Sequence edits to an antibody Fv against an archaeal dinitrogenase cofactor biosynthesis protein

The target is a dinitrogenase iron-molybdenum cofactor biosynthesis domain-containing protein from Archaea.

Target sequence: MSVTRVAIGTIGNKGLHDQVSEAFAKAKTFTLVNIEDNKVKDVKVVKNPAASMTHGRGPVVVQALLDHNVKVVIGSEFGPGISAMFDKHRIHRMKVKAKTPVMDVVKEFAFSFLKLCID

Starting Fv, with the heavy and light chains each numbered sequentially: VH: QVHLVQSGAEVKEPGSSVTVSCKASGGSFSYYGYSWVRQAPGQGLEWMGGILPYLDTVTSAQRFQGRVTFTADESTTTVYMDLSSLRSDDTAVYYCARRREPDENTKNDSLFGLLGSWGQGTLVTVSS VL: EIVMTQSPATLSLSSGERATLSCRASRSVDSVLAWYQQKPGQAPRLLIYDASNRATGFSARFAGSGSGTEFTLTISSLQSEDSAIYYCQQYYGSSPYTFGQGTKVEIK

Backbone model:
């Protein structure tokens, strides 16, 4: 059995009914999804603490996600600075198109993650 | 607005099983969680568990694990609750309910709480 | 599991009076709390969500407040159609999503 917390950069506060934001570090919110036994167990929306910042977002975002025990981040674009910090902390990044419904992202992630773990 | 219509009342013997159906119409079926809540005569509400059809996500309250199964049929837009090994204290009205659609004021997206639409209820009587 | 405790069990008031219903959670549920109204022979109706947001179809006489572990439902001028049982429910985090035992509101 495995428990994985995934953070998705999102436009608003609709959780699974939201859409992926344009850039991960600039997302208004992060939708946190707990996946247990390859199924969604719960969802929480948190505000991005760096949403109003003009620069220096990477460290603030990474620390917030570490505080939530995030293991995977999903977004449309990751800058080189935040990417390096995710790599350092062993946080896996997945790219999806902006405006993709979160529900579809979660469905594909759970299916793909199972395949990767088995194969 | 989604409308939930449940199957009719049932009288069951101890040790048997019951299936209660809940057909959804007038709204999106697959993208919202459906919960089952029961109410014994003169008692409060008890959340039993539910299913989110699009993600095939199922959960149940611990006290029903091993006895309850939740399923969904996309083609008929119907969710089902199967309760086995019935006993007299399972006599209750069983409600299906759908998670309220989030809006701009929503702060959290619980999968199976915050029940915006409710079926009419199904009385299941377990007699000795 | 998070236990929800409501008080009082029964609230008997005259028409026009202010009703105050309390709901306590065994640990913090932030603002992730709903109130439901149930009339005899009917299914519950969602009344308040996220502690303070009123559902469509309910009068401004109904107001919810609170956060953390303490929550209140207030009916500012009680009317005969408000006679019902009111349940709070937390939907915080993972299941189960527990209900309080209910407060019955009666008109004298």
């Amino acid at each position: 059995m495995s428990v994985t917390r995934v953070a998705i950069g999102t436009i608003g506060n609709k959780g699974l009914h939201d859409q992926v934001s344009e850039a991960f570090a600039k997302a208004k919110t992060f939708t946190l999804v707990n996946i247990e036994d390859n199924k969604v167990k719960d969802v929480k929306v948190v505000k991005n603490p760096a949403a109003s910042m003009t620069h220096g977002r990477g460290p603030v975002v990474v620390q917030a996600l570490l505080d939530h025990n995030v293991k995977v981040v999903i977004g449309s674009e990751f800058g080189p600075g935040i990417s390096a910090m995710f790599d350092k902390h062993r946080i896996h990044r997945m790219k999806v198109k902006a405006k993709t419904p979160v529900m579809d992202v979660v469905k594909e992630f759970a299916f793909s993650f199972l395949k990767l773990c088995i194969d | 607005q989604v409308h939930l219509v449940q199957s009719g009342a049932e009288v069951k013997e101890p040790g048997s099983s019951v299936t209660v159906s809940c057909k959804a119409s007038g709204g999106s079926f697959s993208y919202y969680g459906y919960s089952w809540v029961r109410q014994a005569p003169g008692q409060g509400l008890e959340w039993m568990g539910g299913i989110l059809p699009y993600l095939d996500t199922v959960t149940s309250a611990q006290r029903f694990q091993g006895r309850v199964t939740f399923t969904a049929d996309e083609s008929t837009t119907t969710v089902y609750m199967d309760l086995s090994s019935l006993r007299s204290d399972d006599t209750a009205v069983y409600y299906c309910a759908r998670r309220r659609e989030p809006d701009e004021n929503t702060k959290n997206d619980s999968l199976f709480g915050l029940l915006g639409s409710w079926g009419q209820g199904t009385l299941v009587t377990v007699s000795s | 599991e998070i236990v929800m405790t409501q008080s009082p069990a029964t609230l008997s008031l005259s028409s026009g009076e202010r009703a105050t219903l309390s709901c306590r959670a065994s640990r913090s549920v932030d603002s992730v709390l709903a109130w439901y109204q149930q009339k005899p022979g009917q299914a519950p109706r969602l009344l308040i969500y996220d502690a303070s947001n009123r559902a469509t179809g309910f009068s401004a006489r109904f107001a919810g407040s609170g956060s953390g572990t303490e929550f209140t439902l207030t009916i500012s001028s009680l009317q005969s159609e408000d006679s019902a049982i009111y349940y709070c429910q937390q939907y915080y985090g993972s299941s189960p999503y527990t209900f309080g035992q209910g407060t019955k509101v009666e008109i004298k």

All structures and outcomes here are computed predictions, and none has been tested by experiment.

1. With phenylalanine in place of heavy Thr57, in CDR-H2, binding is expected to decrease relative to the starting design. The threonine only grazes target Lys39 and Val40. The variant cannot be placed reliably on the target, so its contacts are unknown. One possibility is that a spot with room for a small polar side chain cannot take a phenyl ring without disturbing the loop. Heavy Thr57 stays.

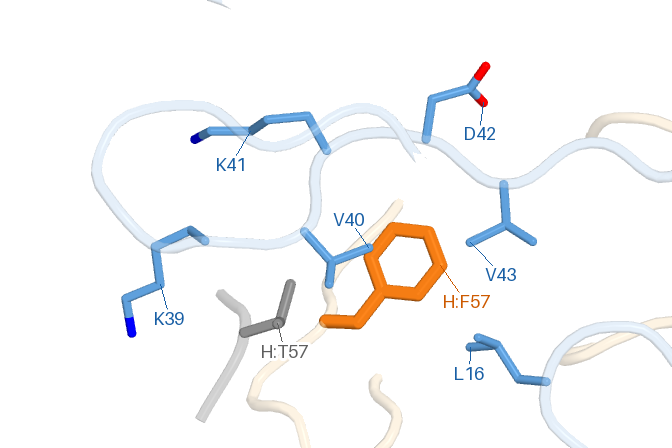
Phenylalanine (orange) in place of heavy Thr57 (gray), with target Leu16 and Lys39 through Val43 in blue. In every panel, a dashed line is a polar contact in that particular model; the description keeps to bonds found in a majority of the models.

2. The variant with tryptophan in place of heavy Asp109, in CDR-H3, should bind more tightly than the starting design. The aspartate rests against target Gly15 and Val43 and hydrogen bonds to the backbone of target Leu16. Tryptophan bonds to the backbone of target Asn13 instead, keeps both packing partners, and extends across target Asn13, Lys44 and Val45. Heavy Asp103 also gains a backbone hydrogen bond to target Asn13. The likely advantage is that the broad indole spans the target's loop and the neighboring strand, covering more surface while offering a hydrogen bond donor. This edit is carried forward.

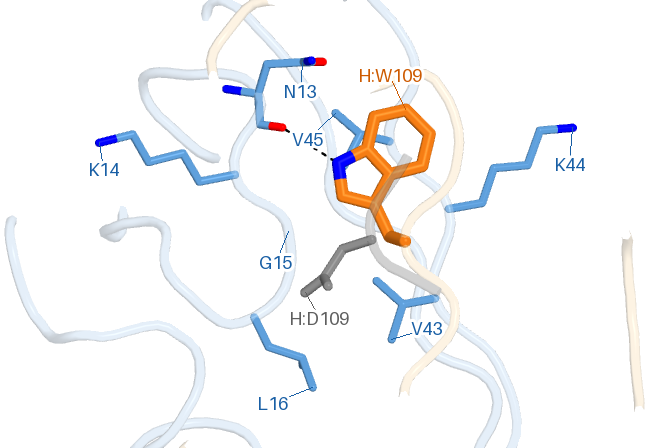
Tryptophan in place of heavy Asp109, with target Asn13 through Leu16 and Val43 through Val45.

3. If the binder takes histidine in place of heavy Tyr32, in CDR-H1, it is predicted to bind about as strongly as the best design so far. Both side chains lie against target His17. A smaller aromatic ring seems sufficient for this contact, though it adds nothing, and the tyrosine is retained.

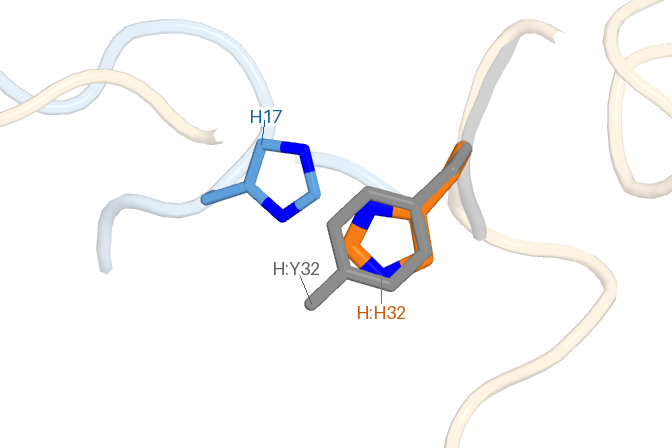
Histidine in place of heavy Tyr32, beside target His17.

4. Introducing aspartate in place of heavy Tyr31, in CDR-H1, leaves predicted affinity about level with the best design so far. In that design, the tyrosine's only steady contact is with target Met103. Aspartate gives this up, settling against target His17 and making a backbone hydrogen bond to it. Elsewhere, heavy Leu111 loses its packing with target Leu16. The gains and losses may roughly cancel, and the edit is not kept.

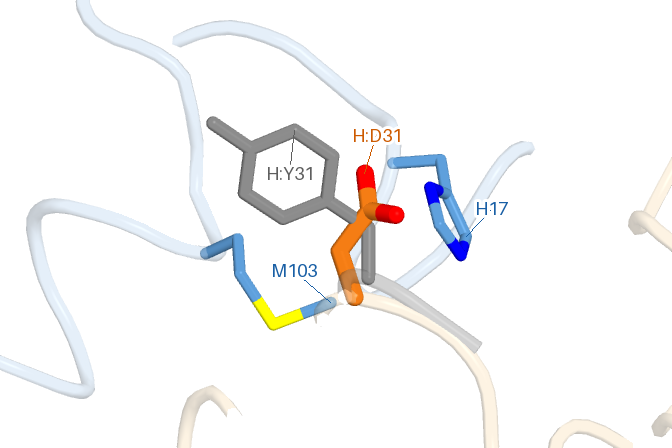
Aspartate in place of heavy Tyr31, with target His17 and Met103.

5. The complex with histidine in place of heavy Leu55, in CDR-H2, is predicted to be far looser than with the best design so far. Leucine nestles among target Val40, Met103 and Lys107, a largely nonpolar setting once the lysine's hydrocarbon stem is included. No trustworthy bound arrangement emerges for the variant. A flat, polar imidazole is probably a poor substitute here, since burying its nitrogens without hydrogen bond partners is costly. The leucine stays.

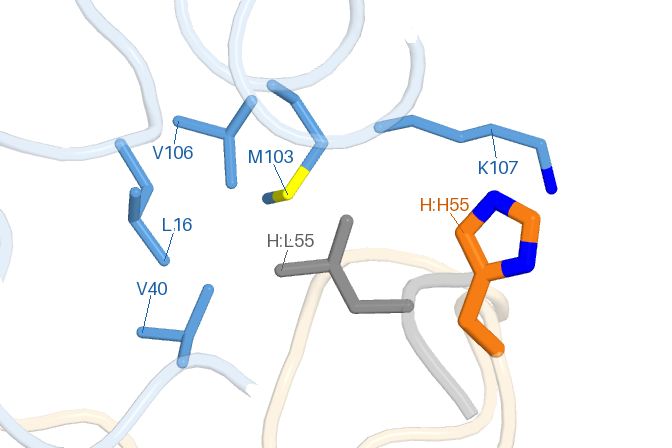
Histidine in place of heavy Leu55, overlaid on the earlier design's pose, with target Leu16, Val40, Met103, Val106 and Lys107.

6. With histidine in place of heavy Asp103, in CDR-H3, binding is expected to stay about level with the best design so far. The aspartate has a backbone hydrogen bond to target Asn13, whereas histidine merely brushes that residue. Meanwhile, heavy Glu104 gains a hydrogen bond to the backbone of target Asn13. The loop appears to exchange one polar link for another, and the aspartate is retained.

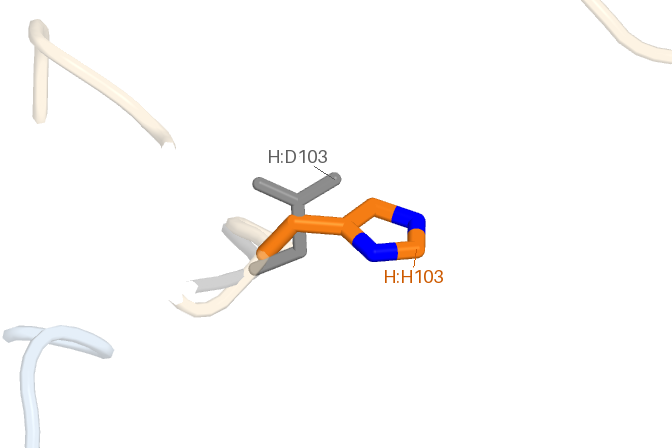
Histidine in place of heavy Asp103, with no target residue near enough to be shown.

7. The variant with glutamate in place of heavy Pro102, in CDR-H3, should bind less tightly than the best design so far. Proline sits against target Lys14 and His17, while glutamate finds no lasting contact. Heavy Asp103, Glu104 and Thr106 all lose their backbone hydrogen bonds to target Asn13. Heavy Trp109 picks up packing with target Lys14 and Leu16 and a bond to that lysine's backbone, apparently too little to compensate. Because proline restricts backbone rotation, these losses suggest that it holds CDR-H3 in a shape that fits the target's loop. The proline stays.

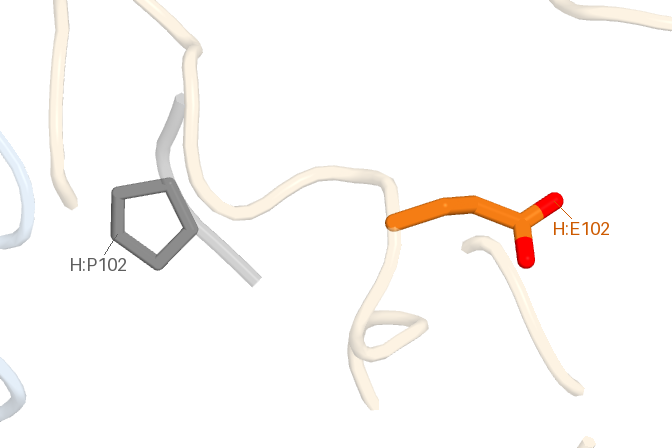
Glutamate in place of heavy Pro102, with the old binder overlaid on the new pose and no target residue close enough to draw.

8. If the binder takes glutamate in place of heavy Asp56, in CDR-H2, it is predicted to bind about as strongly as the best design so far. A backbone hydrogen bond to target Lys39 gives way to a glancing touch. The edit preserves the negative charge while adding a methylene group, and the level outcome suggests that this particular bond contributes little. The aspartate remains.

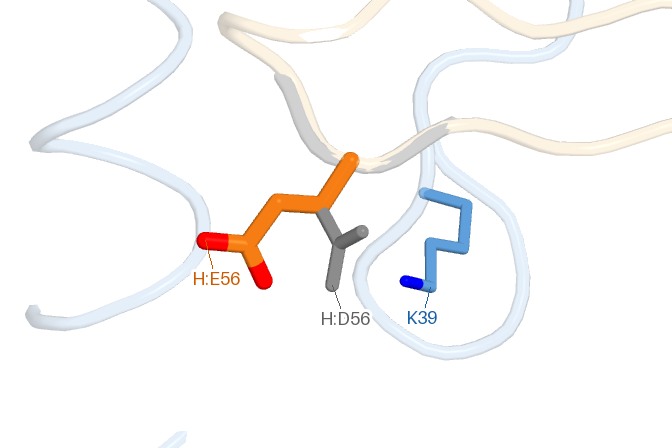
Glutamate in place of heavy Asp56, beside target Lys39.

9. Introducing threonine in place of heavy Glu104, in CDR-H3, lowers predicted affinity relative to the best design so far. Both residues make a backbone hydrogen bond to target Asn13, so the contacts do not explain the drop. Losing a negative charge near target Lys14, or putting a beta-branched residue in the loop, could matter, but both ideas are speculative. The glutamate is kept.

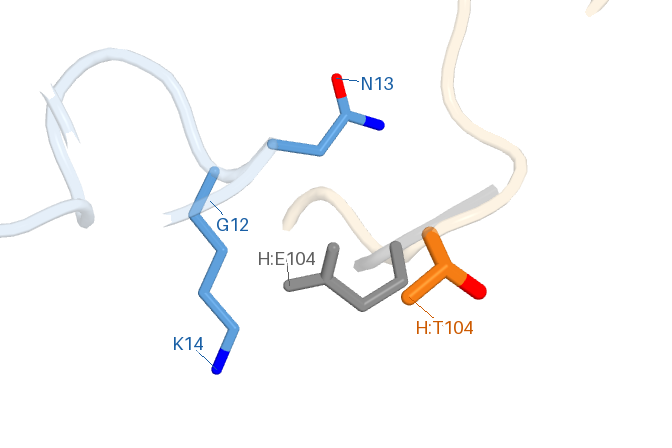
Threonine in place of heavy Glu104, with target Gly12, Asn13 and Lys14.

10. The complex with phenylalanine in place of heavy Glu101, in CDR-H3, is expected to be looser than with the best design so far. Glutamate only skims target His17, while phenylalanine packs against both target Lys14 and His17. Added contact alone would point the other way. An acidic side chain may suit this polar, basic patch better than a hydrophobic ring does, even without a close interaction. The edit is dropped.

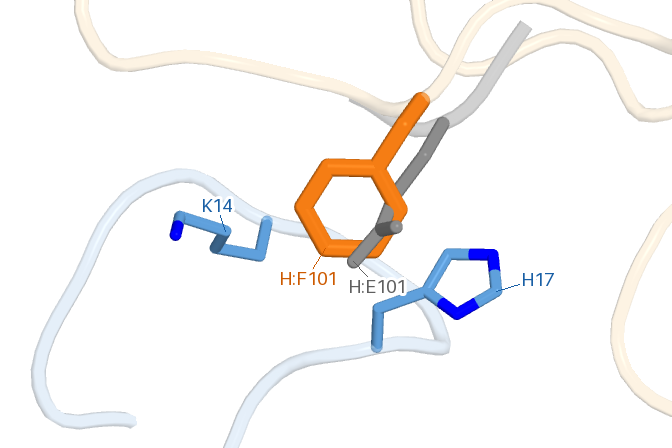
Phenylalanine in place of heavy Glu101, with target Lys14 and His17.

11. With histidine in place of heavy Tyr31, in CDR-H1, binding is expected to increase relative to the best design so far. Histidine keeps the tyrosine's packing against target Met103 and adds a backbone hydrogen bond to target His17, a bond seen in the starting design but absent from the one with heavy Trp109 alone. Aspartate also makes that bond in trial 4, but loses the methionine contact and brings no gain. Histidine's advantage may be that its compact ring allows both interactions at once. This edit is carried forward alongside heavy Trp109.

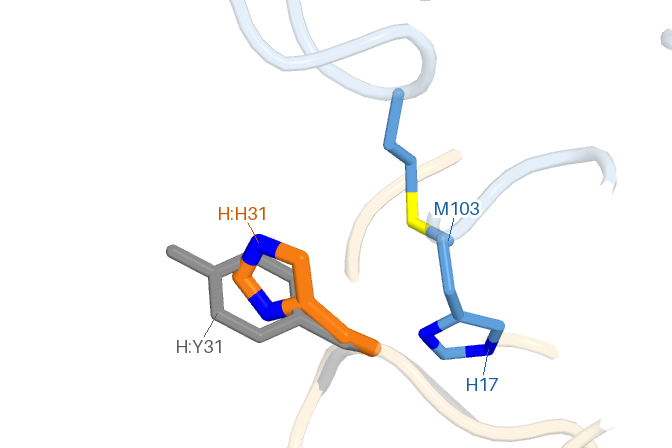
Histidine in place of heavy Tyr31, with target His17 and Met103.

12. The variant with glutamine in place of heavy Tyr54, in CDR-H2, should bind far less tightly than the best design so far. Tyrosine engages the target's helix in several ways: it lies against Met103 and Lys107, hydrogen bonds to Asp104, and makes a backbone hydrogen bond to Lys107. The variant's position on the target is too uncertain to assign contacts. Glutamine can form hydrogen bonds, but presumably cannot replace a rigid ring that both covers the helix and positions a hydroxyl. The tyrosine stays.

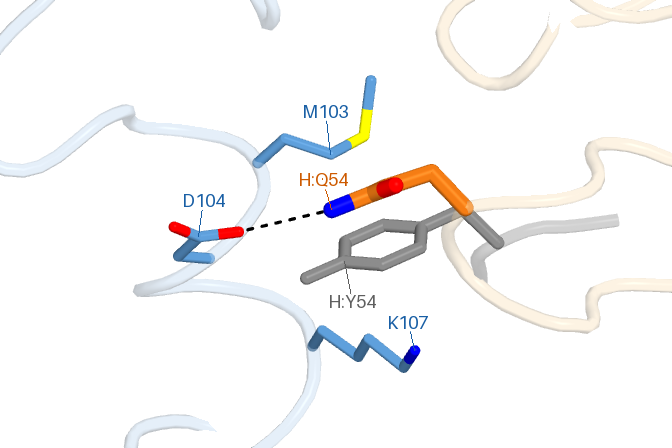
Glutamine in place of heavy Tyr54, with target Met103, Asp104 and Lys107.

13. If the binder takes isoleucine in place of heavy Val58, in CDR-H2, it is predicted to bind about as strongly as the best design so far. Neither residue makes persistent contact with the target, so swapping one branched hydrophobic side chain for another plausibly leaves the interface undisturbed. The valine is retained.

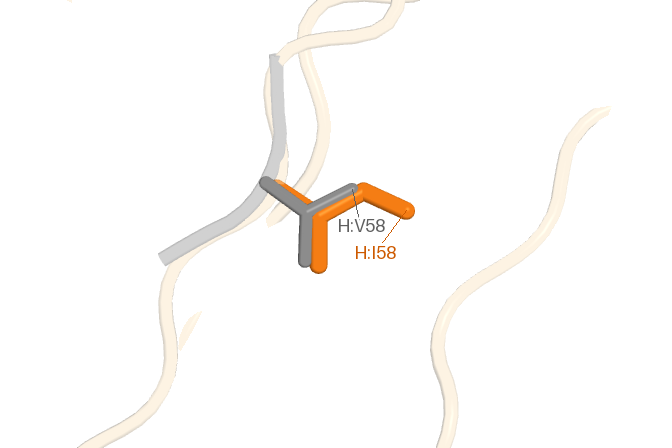
Isoleucine in place of heavy Val58, with no target residue near enough to be shown.

14. Introducing tyrosine in place of heavy Asn108, in CDR-H3, lowers predicted affinity relative to the best design so far. Neither residue consistently touches the target, and heavy Glu101 even gains a salt bridge with target Lys14, so the contacts leave this result unexplained. An indirect effect on the loop's shape is possible. The asparagine stays.

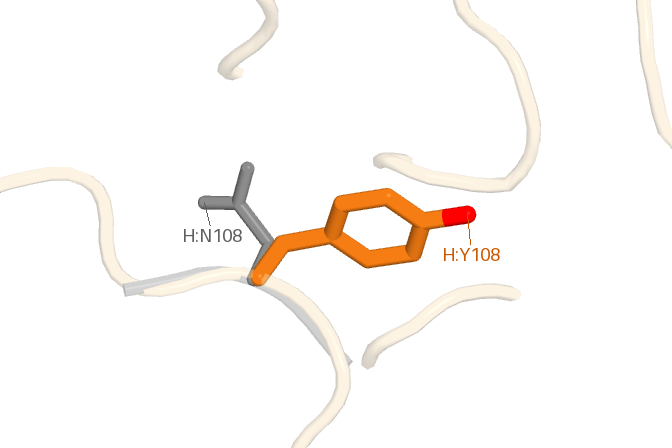
Tyrosine in place of heavy Asn108, with no target residue close enough to draw.

The best design overall has tryptophan in place of heavy Asp109 and histidine in place of heavy Tyr31, with the light chain unchanged. It is predicted to bind far better than the starting design, and its interface is modelled with confidence.

Final sequences: VH: QVHLVQSGAEVKEPGSSVTVSCKASGGSFSHYGYSWVRQAPGQGLEWMGGILPYLDTVTSAQRFQGRVTFTADESTTTVYMDLSSLRSDDTAVYYCARRREPDENTKNWSLFGLLGSWGQGTLVTVSS VL: EIVMTQSPATLSLSSGERATLSCRASRSVDSVLAWYQQKPGQAPRLLIYDASNRATGFSARFAGSGSGTEFTLTISSLQSEDSAIYYCQQYYGSSPYTFGQGTKVEIK

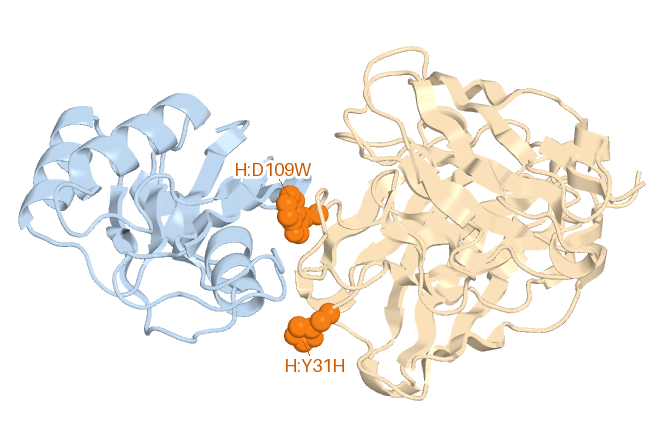
The whole final complex, with the target in pale blue, the binder in pale orange and the side chains that differ from the start as orange spheres.

For this target, the predictions favor an interface carried by the heavy chain. At the target's helix, they favor an aromatic side chain able to hydrogen bond at heavy 54 and an aliphatic one at heavy 55, where leucine finally contacts target Val40, Met103, Val106 and Lys107. Tryptophan at heavy 109 bridges the target's Asn13 loop and Val43 to Val45 strand, while heavy Leu111 covers target Leu16 and Val40. Histidine is preferred at heavy 31, reaching target His17 and Met103, and either tyrosine or histidine serves at heavy 32. Heavy Pro102 appears to support the backbone hydrogen bonds from CDR-H3 to target Asn13.

The predictions argue most strongly against glutamine at heavy 54 and histidine at heavy 55. They also disfavor glutamate at heavy 102, threonine at heavy 104, and the bulky aromatics tried at heavy 57, 101 and 108. A larger ring appears to pay only where, as at heavy 109, the target offers a matching surface.